Designing a nanobody against Protein SprT

The target is Protein SprT from Vibrio atlanticus: MSYTPQQHRVNKKLGECLAIANQHFSREFPCPTVTYKLRGKAAGKAYLQLNEIKLNQVLFSENEDAFINEVVPHELAHLITHQVFGRVRPHGNEWKYVMEKVFNVPARTTHSLEITSVQGKTFEYRCDCTTYPLSIRRHNKVIRNQSTYRCQQCQQTLAFTGLQLS

The starting nanobody, numbered sequentially along its chain, is: EVQLVESGGGLVQPGGSLRLSCAASGFTISGYPMSWVRQAPGKGLEWIGRIEIGGIIEYNPSLESLVTISRDNSKNTLYLQMNSLRAEDTATYYCARNSLRSLNAPGIDGLDVWGQGTTVTVSS

Modelled complex:
């Protein structure tokens, strides 16, 4: 089976987001089916019962970076949200949790290149057992001495490694 | 009906340790961020920390060295372990559920279900 270069980018981004979700929830989420036959003005749509994402090929070809950075995580978050929380509002607080705290992507219902330019800054934190990407919001709380964070598994306080991951 | 019931409070000597429990019913604790909050006599509410749905726990830095928050999902129970207690730690201790509608709310903001509290007295 052959994928276009644009479709390879989607598959790579899905794999990255799934790996993050798998680590966050300590379970393996099934890889969704992706198709490119969505029509109209919508960029993408998640089909919860089928574990499927449909993407608009025309809009994708015109807005490749926005699709990779915003649309793909947006639709995958609907699938993850359904599998973790069950039947909830599509863009409710549960979906916002997955977007912001799992994928570290702003939870916005619109997709634009401007959104991609202000999102996604994450900072590497570590304990003895693993590393965590903290959002800029959480990172600023640490720097400003407003919060500290510990790993739930080993109970050690997370320390900034000095590395900005995105 | 959604309920949180704290237990494990009581009288403890300075330097002692105490483990508080918070039993949840009517919802699955692993699906929500959960917080501990305390209120010393005559004082305001002081947020202690929040265990997230994922793998991290957020603490008030002034209290981090005193406490450890954990949960046991099989028992649907949240815990607060306190060590090296001092008289200033005398307070009513509450567990609370974070609303999924206010996930980015700081401290005690966005807590939608509260227990009735359990009193800890640190005295010789």
């Amino acid at each position: 089976m052959s994928y276009t270069p644009q479709q390879h980018r989607v598959n790579k981004k899905l794999g990255e987001c799934l790996a993050i979700a798998n680590q966050h929830f300590s379970r393996e989420f099934p890889c969704p089916t992706v198709t490119y036959k969505l029509r109209g003005k919508a960029a993408g749509k998640a089909y919860l019962q089928l574990n499927e994402i449909k993407l608009n090929q025309v809009l994708f070809s015109e807005n490749e970076d926005a699709f990779i950075n915003e649309v793909v995580p947006h639709e995958l978050a609907h699938l993850i949200t359904h599998q973790v929380f069950g039947r909830v509002r599509p863009h409710g607080n549960e979906w916002k949790y997955v977007m912001e705290k799992v994928f570290n992507v702003p939870a916005r219902t619109t997709h634009s290149l401007e959104i991609t330019s202000v999102q996604g800054k994450t900072f590497e934190y570590r304990c003895d057992c693993t590393t965590y990407p903290l959002s800029i919001r959480r990172h600023n709380k640490v720097i400003r001495n407003q919060s500290t964070y510990r790993c739930q598994q080993c109970q050690q306080t997370l320390a900034f490694t000095g590395l900005q991951l995105s | 009906e959604v309920q949180l019931v704290e237990s494990g409070g009581g009288l403890v000597q300075p330097g002692g340790s105490l483990r508080l429990s918070c039993a949840a019913s009517g919802f699955t604790i692993s699906g929500y961020p959960m917080s501990w909050v305390r209120q010393a006599p005559g004082k305001g509410l002081e947020w202690i920390g929040r265990i997230e749905i994922g793998g991290i726990i957020e603490y008030n830095p002034s209290l981090e060295s005193l406490v450890t928050i954990s949960r046991d999902n099989s028992k649907n129970t949240l815990y607060l372990q306190m060590n090296s207690l001092r008289a200033e730690d005398t307070a009513t201790y509450y567990c609370a559920r974070n609303s999924l509608r206010s996930l980015n709310a700081p401290g005690i903001d966005g807590l939608d279900v509260w227990g009735q509290g359990t009193t800890v007295t640190v005295s010789s």

None of these binders has been made or tested; all structures and binding effects are predictions.

Problem: The first candidate makes the binder changes I57T/N104Y, in CDR2 and CDR3 respectively. The starting nanobody has no reliable placement on the target, so the old residues' contacts are unknown. Which direction does predicted binding move?

Solution: Upward, and this becomes the working design. T57 forms a backbone-to-backbone hydrogen bond with target R150, on a strand. Y104 lies against target helix residues R137 and R138 and has a backbone hydrogen bond with K141. Either anchor could account for the gain.

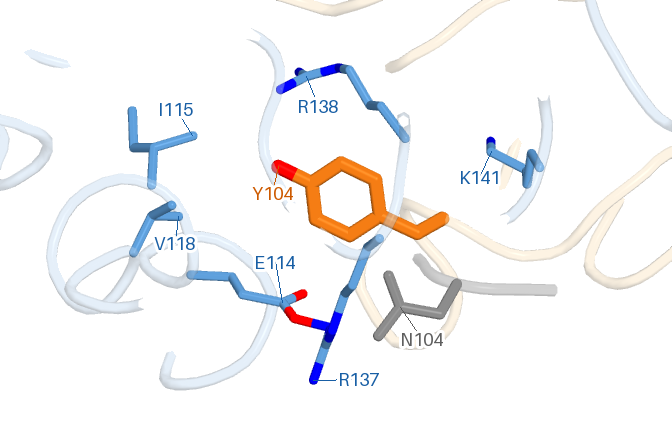
N104Y near target R137, R138 and K141, with the old binder overlaid on the new pose; the old side chain is gray, the new one orange and target residues blue. These views use one predicted model apiece and draw its polar contacts as dashes; the discussion ignores those that don't recur across predictions.

Problem: Binder I56 rests on target Y149, Y104 on R137 and R138, and P106 on Q146. How should I56Q/Y104D/P106Y rank against the working design in predicted binding?

Solution: Far below it. The binder no longer has a dependable pose. Three packing residues change together, so the loss cannot be assigned to any one.

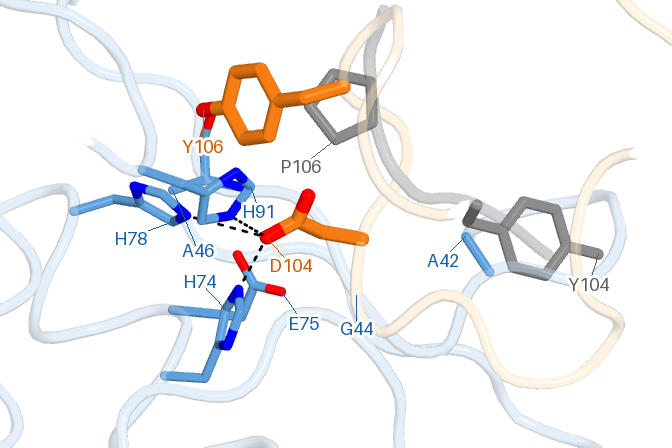
Y104D/P106Y in overlay, near target H74, E75 and H78.

Problem: Binder G54 and R101 only graze target Q152 and R108, while E58 makes a salt bridge with target K141, hydrogen-bonds to S147 and lies against Y149. Is predicted binding enhanced by G54R/E58I/R101W?

Solution: No, it is greatly diminished, and the placement becomes uncertain. Isoleucine cannot supply the glutamate's charge pairing, a plausible cost, though the two bulky additions may also interfere.

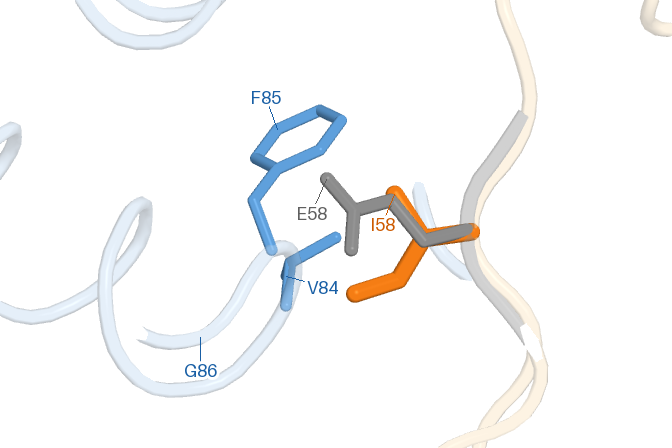
E58I in overlay, near target V84, F85 and G86.

Problem: Binder I56 contacts target Y149, Y59 pairs backbones with target T148 and leans on R150, and binder L103 has no consistent partner. Which way does predicted binding move with I56W/Y59L/L103Y?

Solution: Sharply downward, with no trustworthy pose. Tryptophan may be too large for position 56, but this combination does not isolate it.

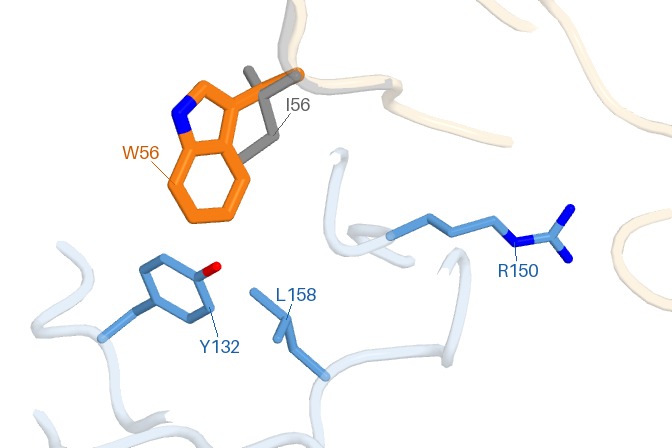
I56W in overlay, near target Y132, R150 and L158.

Problem: Y59L alone replaces the binder tyrosine beside target T148 and R150. Where should this candidate rank in predicted binding?

Solution: Below the working design, again without a reliable pose. Leucine can make the same backbone bonds, so the tyrosine side chain probably matters, its flat ring suiting the target arginine.

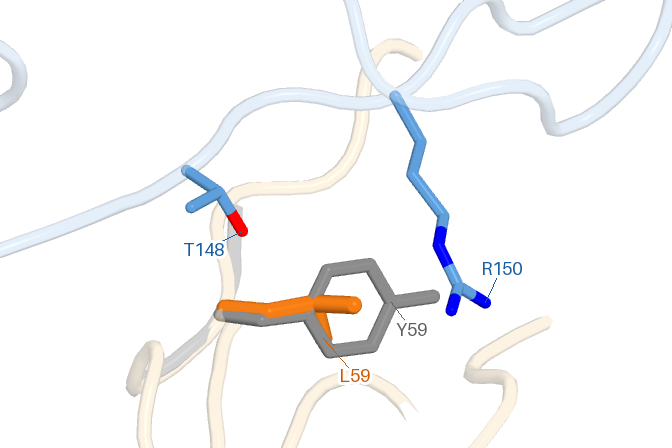
Y59L in overlay, with target T148 and R150.

Problem: Binder G54, in CDR2, only brushes target Q152. Does G54I enhance predicted binding?

Solution: No, it is probably diminished. I54 makes glancing contact with target S61, E62, Y132 and R138. Some contacts appear elsewhere, but binder framework residues P61 and E64 lose their packing against target N145 and T157. The added bulk may disturb how the binder sits.

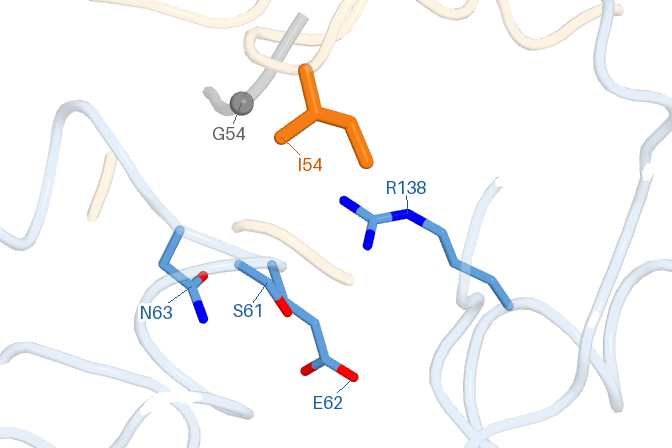
G54I with target S61, E62, N63 and R138.

Problem: Binder S30, in CDR1, has no regular contact, whereas E58 engages target K141, S147 and Y149. Which direction does predicted binding take with S30Y/E58Y?

Solution: Steeply downward, and no clear pose emerges. Both candidates that remove E58 fare badly, suggesting that its negative charge beside target K141 matters, although neither changes it alone.

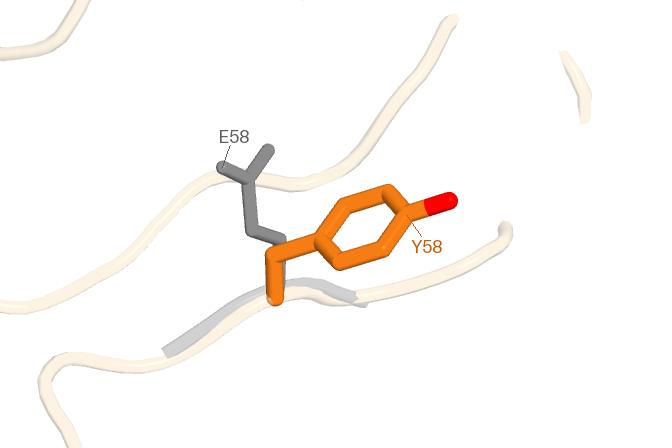
E58Y in overlay, with no target residue close enough to draw.

Problem: Binder G55, in CDR2, has a backbone hydrogen bond with target Q152. How should G55P rank in predicted binding against the working design, still I57T/N104Y?

Solution: Above it, and the change is kept. In a shifted pose, P55 sits against target Y132 and pairs backbones with Q152. Binder I51 and G54 also engage Q152, though Y104 loses its bond to target K141. Proline likely stiffens the turn while giving the aromatic ring a nonpolar partner.

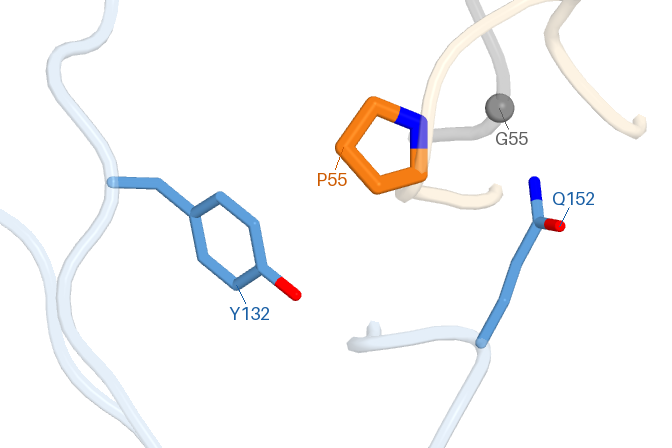
G55P with target Y132 and Q152.

Problem: Binder I56 now touches target Y132, R138 and Y149, with a backbone hydrogen bond to Q152. Is predicted binding enhanced by I56L?

Solution: Yes, and L56 joins the working design. As the pose adjusts, leucine exchanges target R138 for L158 and retains the other contacts. Branching farther from the backbone may fit this hydrophobic patch better.

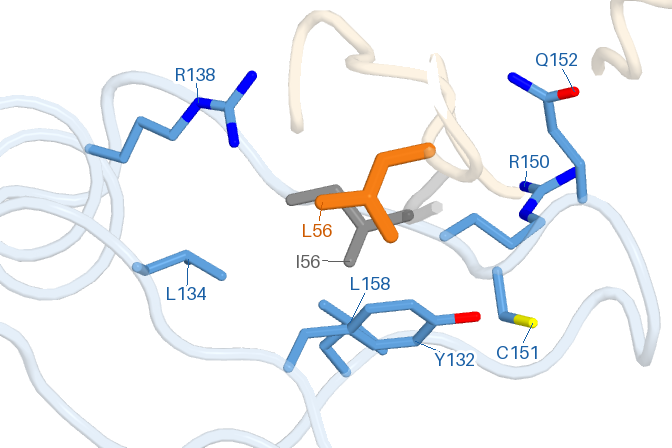
I56L with target Y132, R138, Q152 and L158.

Problem: Binder Y104 lies against target R137 and R138. Which way does predicted binding move with Y104D alone?

Solution: Upward, so it is carried forward. The pose shifts, D104 forms salt bridges with target K101 and R137, and binder I53 meets target F25, F85 and Y97. An acid plausibly complements this basic surface. The earlier loss with I56Q/Y104D/P106Y may therefore reflect the accompanying changes or the different working design.

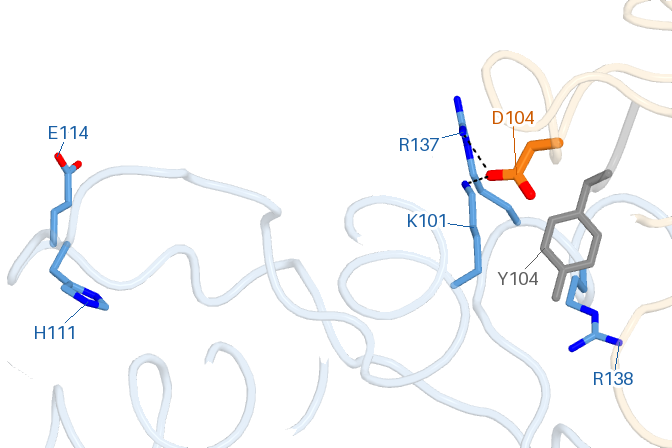
Y104D with target K101, R137 and R138.

Problem: Binder E52 has a salt bridge with target R138, N98 has no stable contact, and L103 rests on target Y97 and K101. Where should E52D/N98D/L103P rank in predicted binding?

Solution: Slightly above the working design, which it replaces. D52 retains the salt bridge, D98 finds no partner, and P103 only skims target R137. Binder D104 now also pairs with R138. Two acids around one arginine may help, but no single change can claim the small gain.

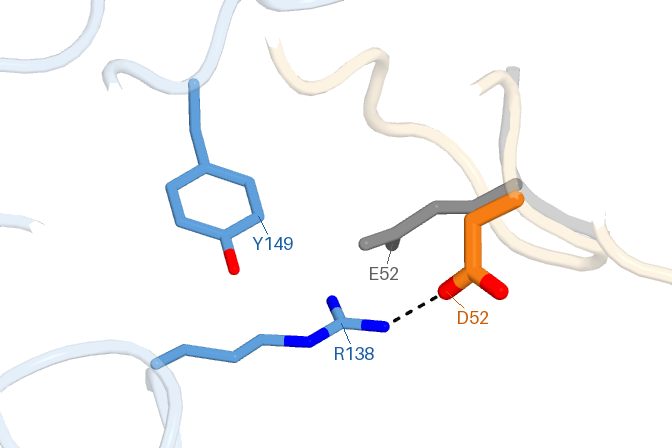
E52D with target R138 and Y149.

Problem: Binder D52 pairs with target R138, L56 lies among target Y132, Y149 and L158, and T57 bonds to the backbone of target R150. Does D52E/L56I/T57I enhance predicted binding?

Solution: No, it is much diminished. The salt bridge and backbone bond survive in a shifted pose, and I57 adds contact with target Q152, but I56 no longer reaches L158. Undoing I56L likely explains part of the loss; the other shares are unresolved.

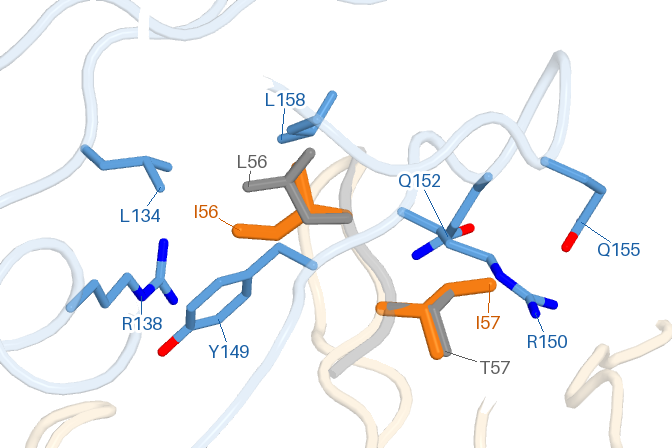
L56I/T57I in overlay, with target Y149, R150, Q152 and L158.

Problem: Binder T57 pairs backbones with target R150, P103 grazes R137, and D104 has a salt bridge with R138 and a backbone bond with K141. Which direction does predicted binding move with T57I/P103L/D104G?

Solution: Far downward. Both backbone bonds persist and L103 meets target L59, but glycine gives up the salt bridge, and the altered pose brings binder R50 near the similarly charged target R138. Poorer charge matching may contribute, as may T57I, which is shared with the previous candidate.

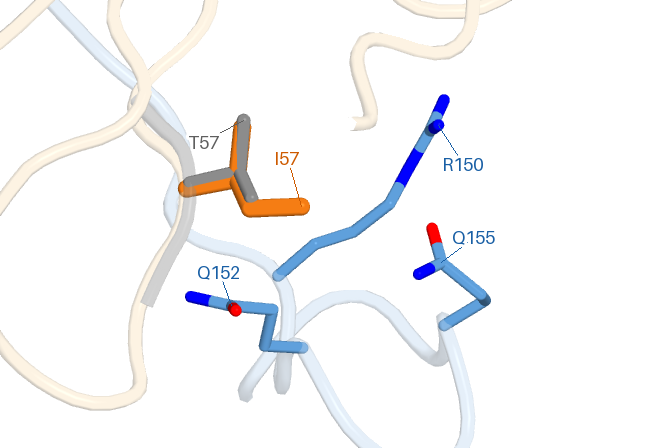
T57I in overlay, with target R150, Q152 and Q155.

Problem: Binder L56 occupies the target's hydrophobic patch, while T57 and Y59 pair with the backbone at target R150 and T148. How should L56H/T57E/Y59H rank in predicted binding?

Solution: Far below the working design, with no convincing placement. More polar side chains may weaken the packing that supports the strand pairing, though their individual effects are unknown.

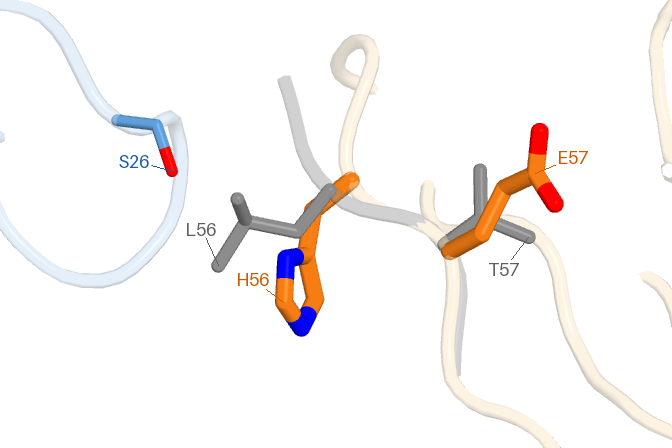
L56H/T57E in overlay, near target S26.

Problem: Neither binder G31, in CDR1, nor R101, in CDR3, now holds a steady contact. Is predicted binding enhanced by G31A/R101K?

Solution: No, it is essentially unaltered, and the working design stays. A31 gains a backbone hydrogen bond with target K96, while binder K101 remains unengaged. These mild changes appear peripheral to the interface.

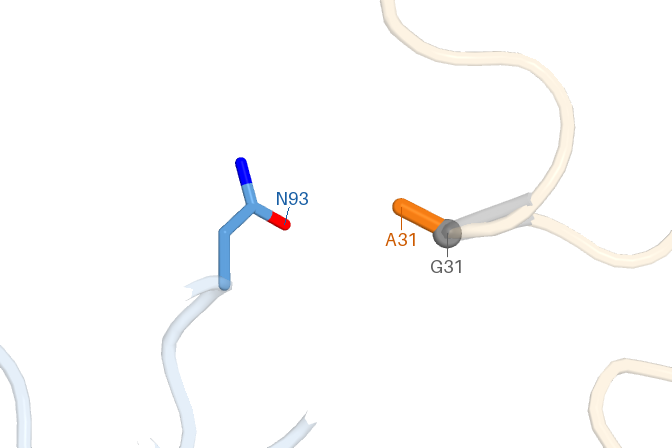
G31A in overlay, near target N93.

Problem: Binder Y59 pairs backbones with target T148 and both leans on and hydrogen-bonds to R150. Which way does predicted binding move with Y59T?

Solution: Downward. T59 preserves the backbone bond but loses both contacts with R150, and binder T68 also loses its bond to that arginine. Together with Y59L, this suggests that tyrosine's ring and reach matter.

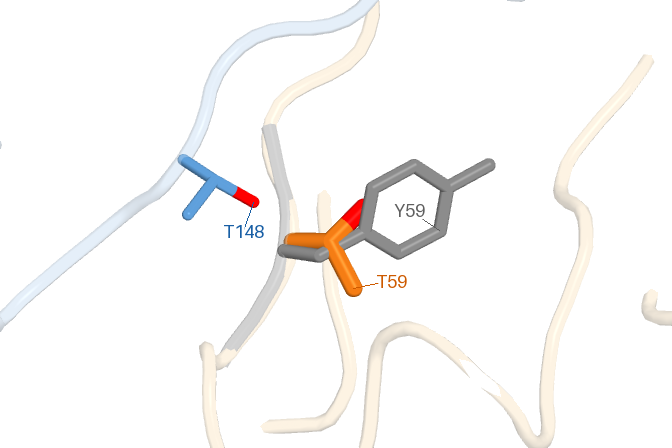
Y59T in overlay, with target T148.

Problem: Binder Y32, in CDR1, has no lasting target contact. Where should Y32E rank in predicted binding?

Solution: About level with the working design, so it is not adopted. E32 forms a salt bridge with target K45, but the pose shifts, placing binder R50 near target R39 and breaking hydrogen bonds to target Y149 and T148. The gains and losses may cancel.

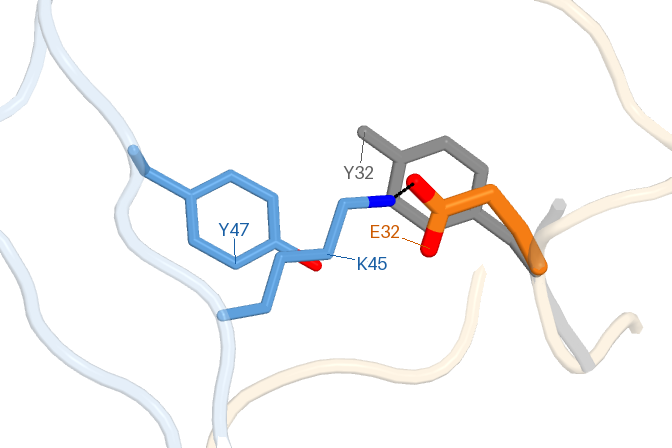
Y32E in overlay, with target K45 and Y47.

The best design overall carries E52D/G55P/I56L/I57T/N98D/L103P/N104D and is predicted to bind far better than the start, with moderate confidence in its modelled interface. Its sequence is: EVQLVESGGGLVQPGGSLRLSCAASGFTISGYPMSWVRQAPGKGLEWIGRIDIGPLTEYNPSLESLVTISRDNSKNTLYLQMNSLRAEDTATYYCARDSLRSPDAPGIDGLDVWGQGTTVTVSS

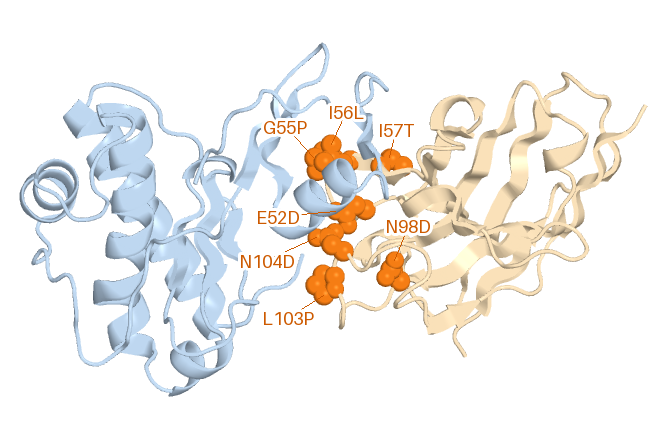
The final complex, with the target pale blue, the binder pale orange and side chains that differ from the start as orange spheres.

The predictions favor a binder whose CDR2 runs along target T148 to Q152, with backbone pairing at binder positions 55, 57 and 59. Single changes support proline at 55 against target Y132, leucine at 56 among Y132, Y149 and L158, tyrosine at 59 against R150, and aspartate at 104 beside the basic helix bearing R137 and R138. Combined changes point less firmly to threonine at 57, glutamate at 58 for target K141, and an acid at 52 for R138.

The predictions disfavor smaller, nonaromatic side chains at binder position 59, combinations that remove E58 or put large or polar residues at 56, and probably bulk at 54. Extra CDR1 contacts at 31 and 32 bring no evident predicted benefit.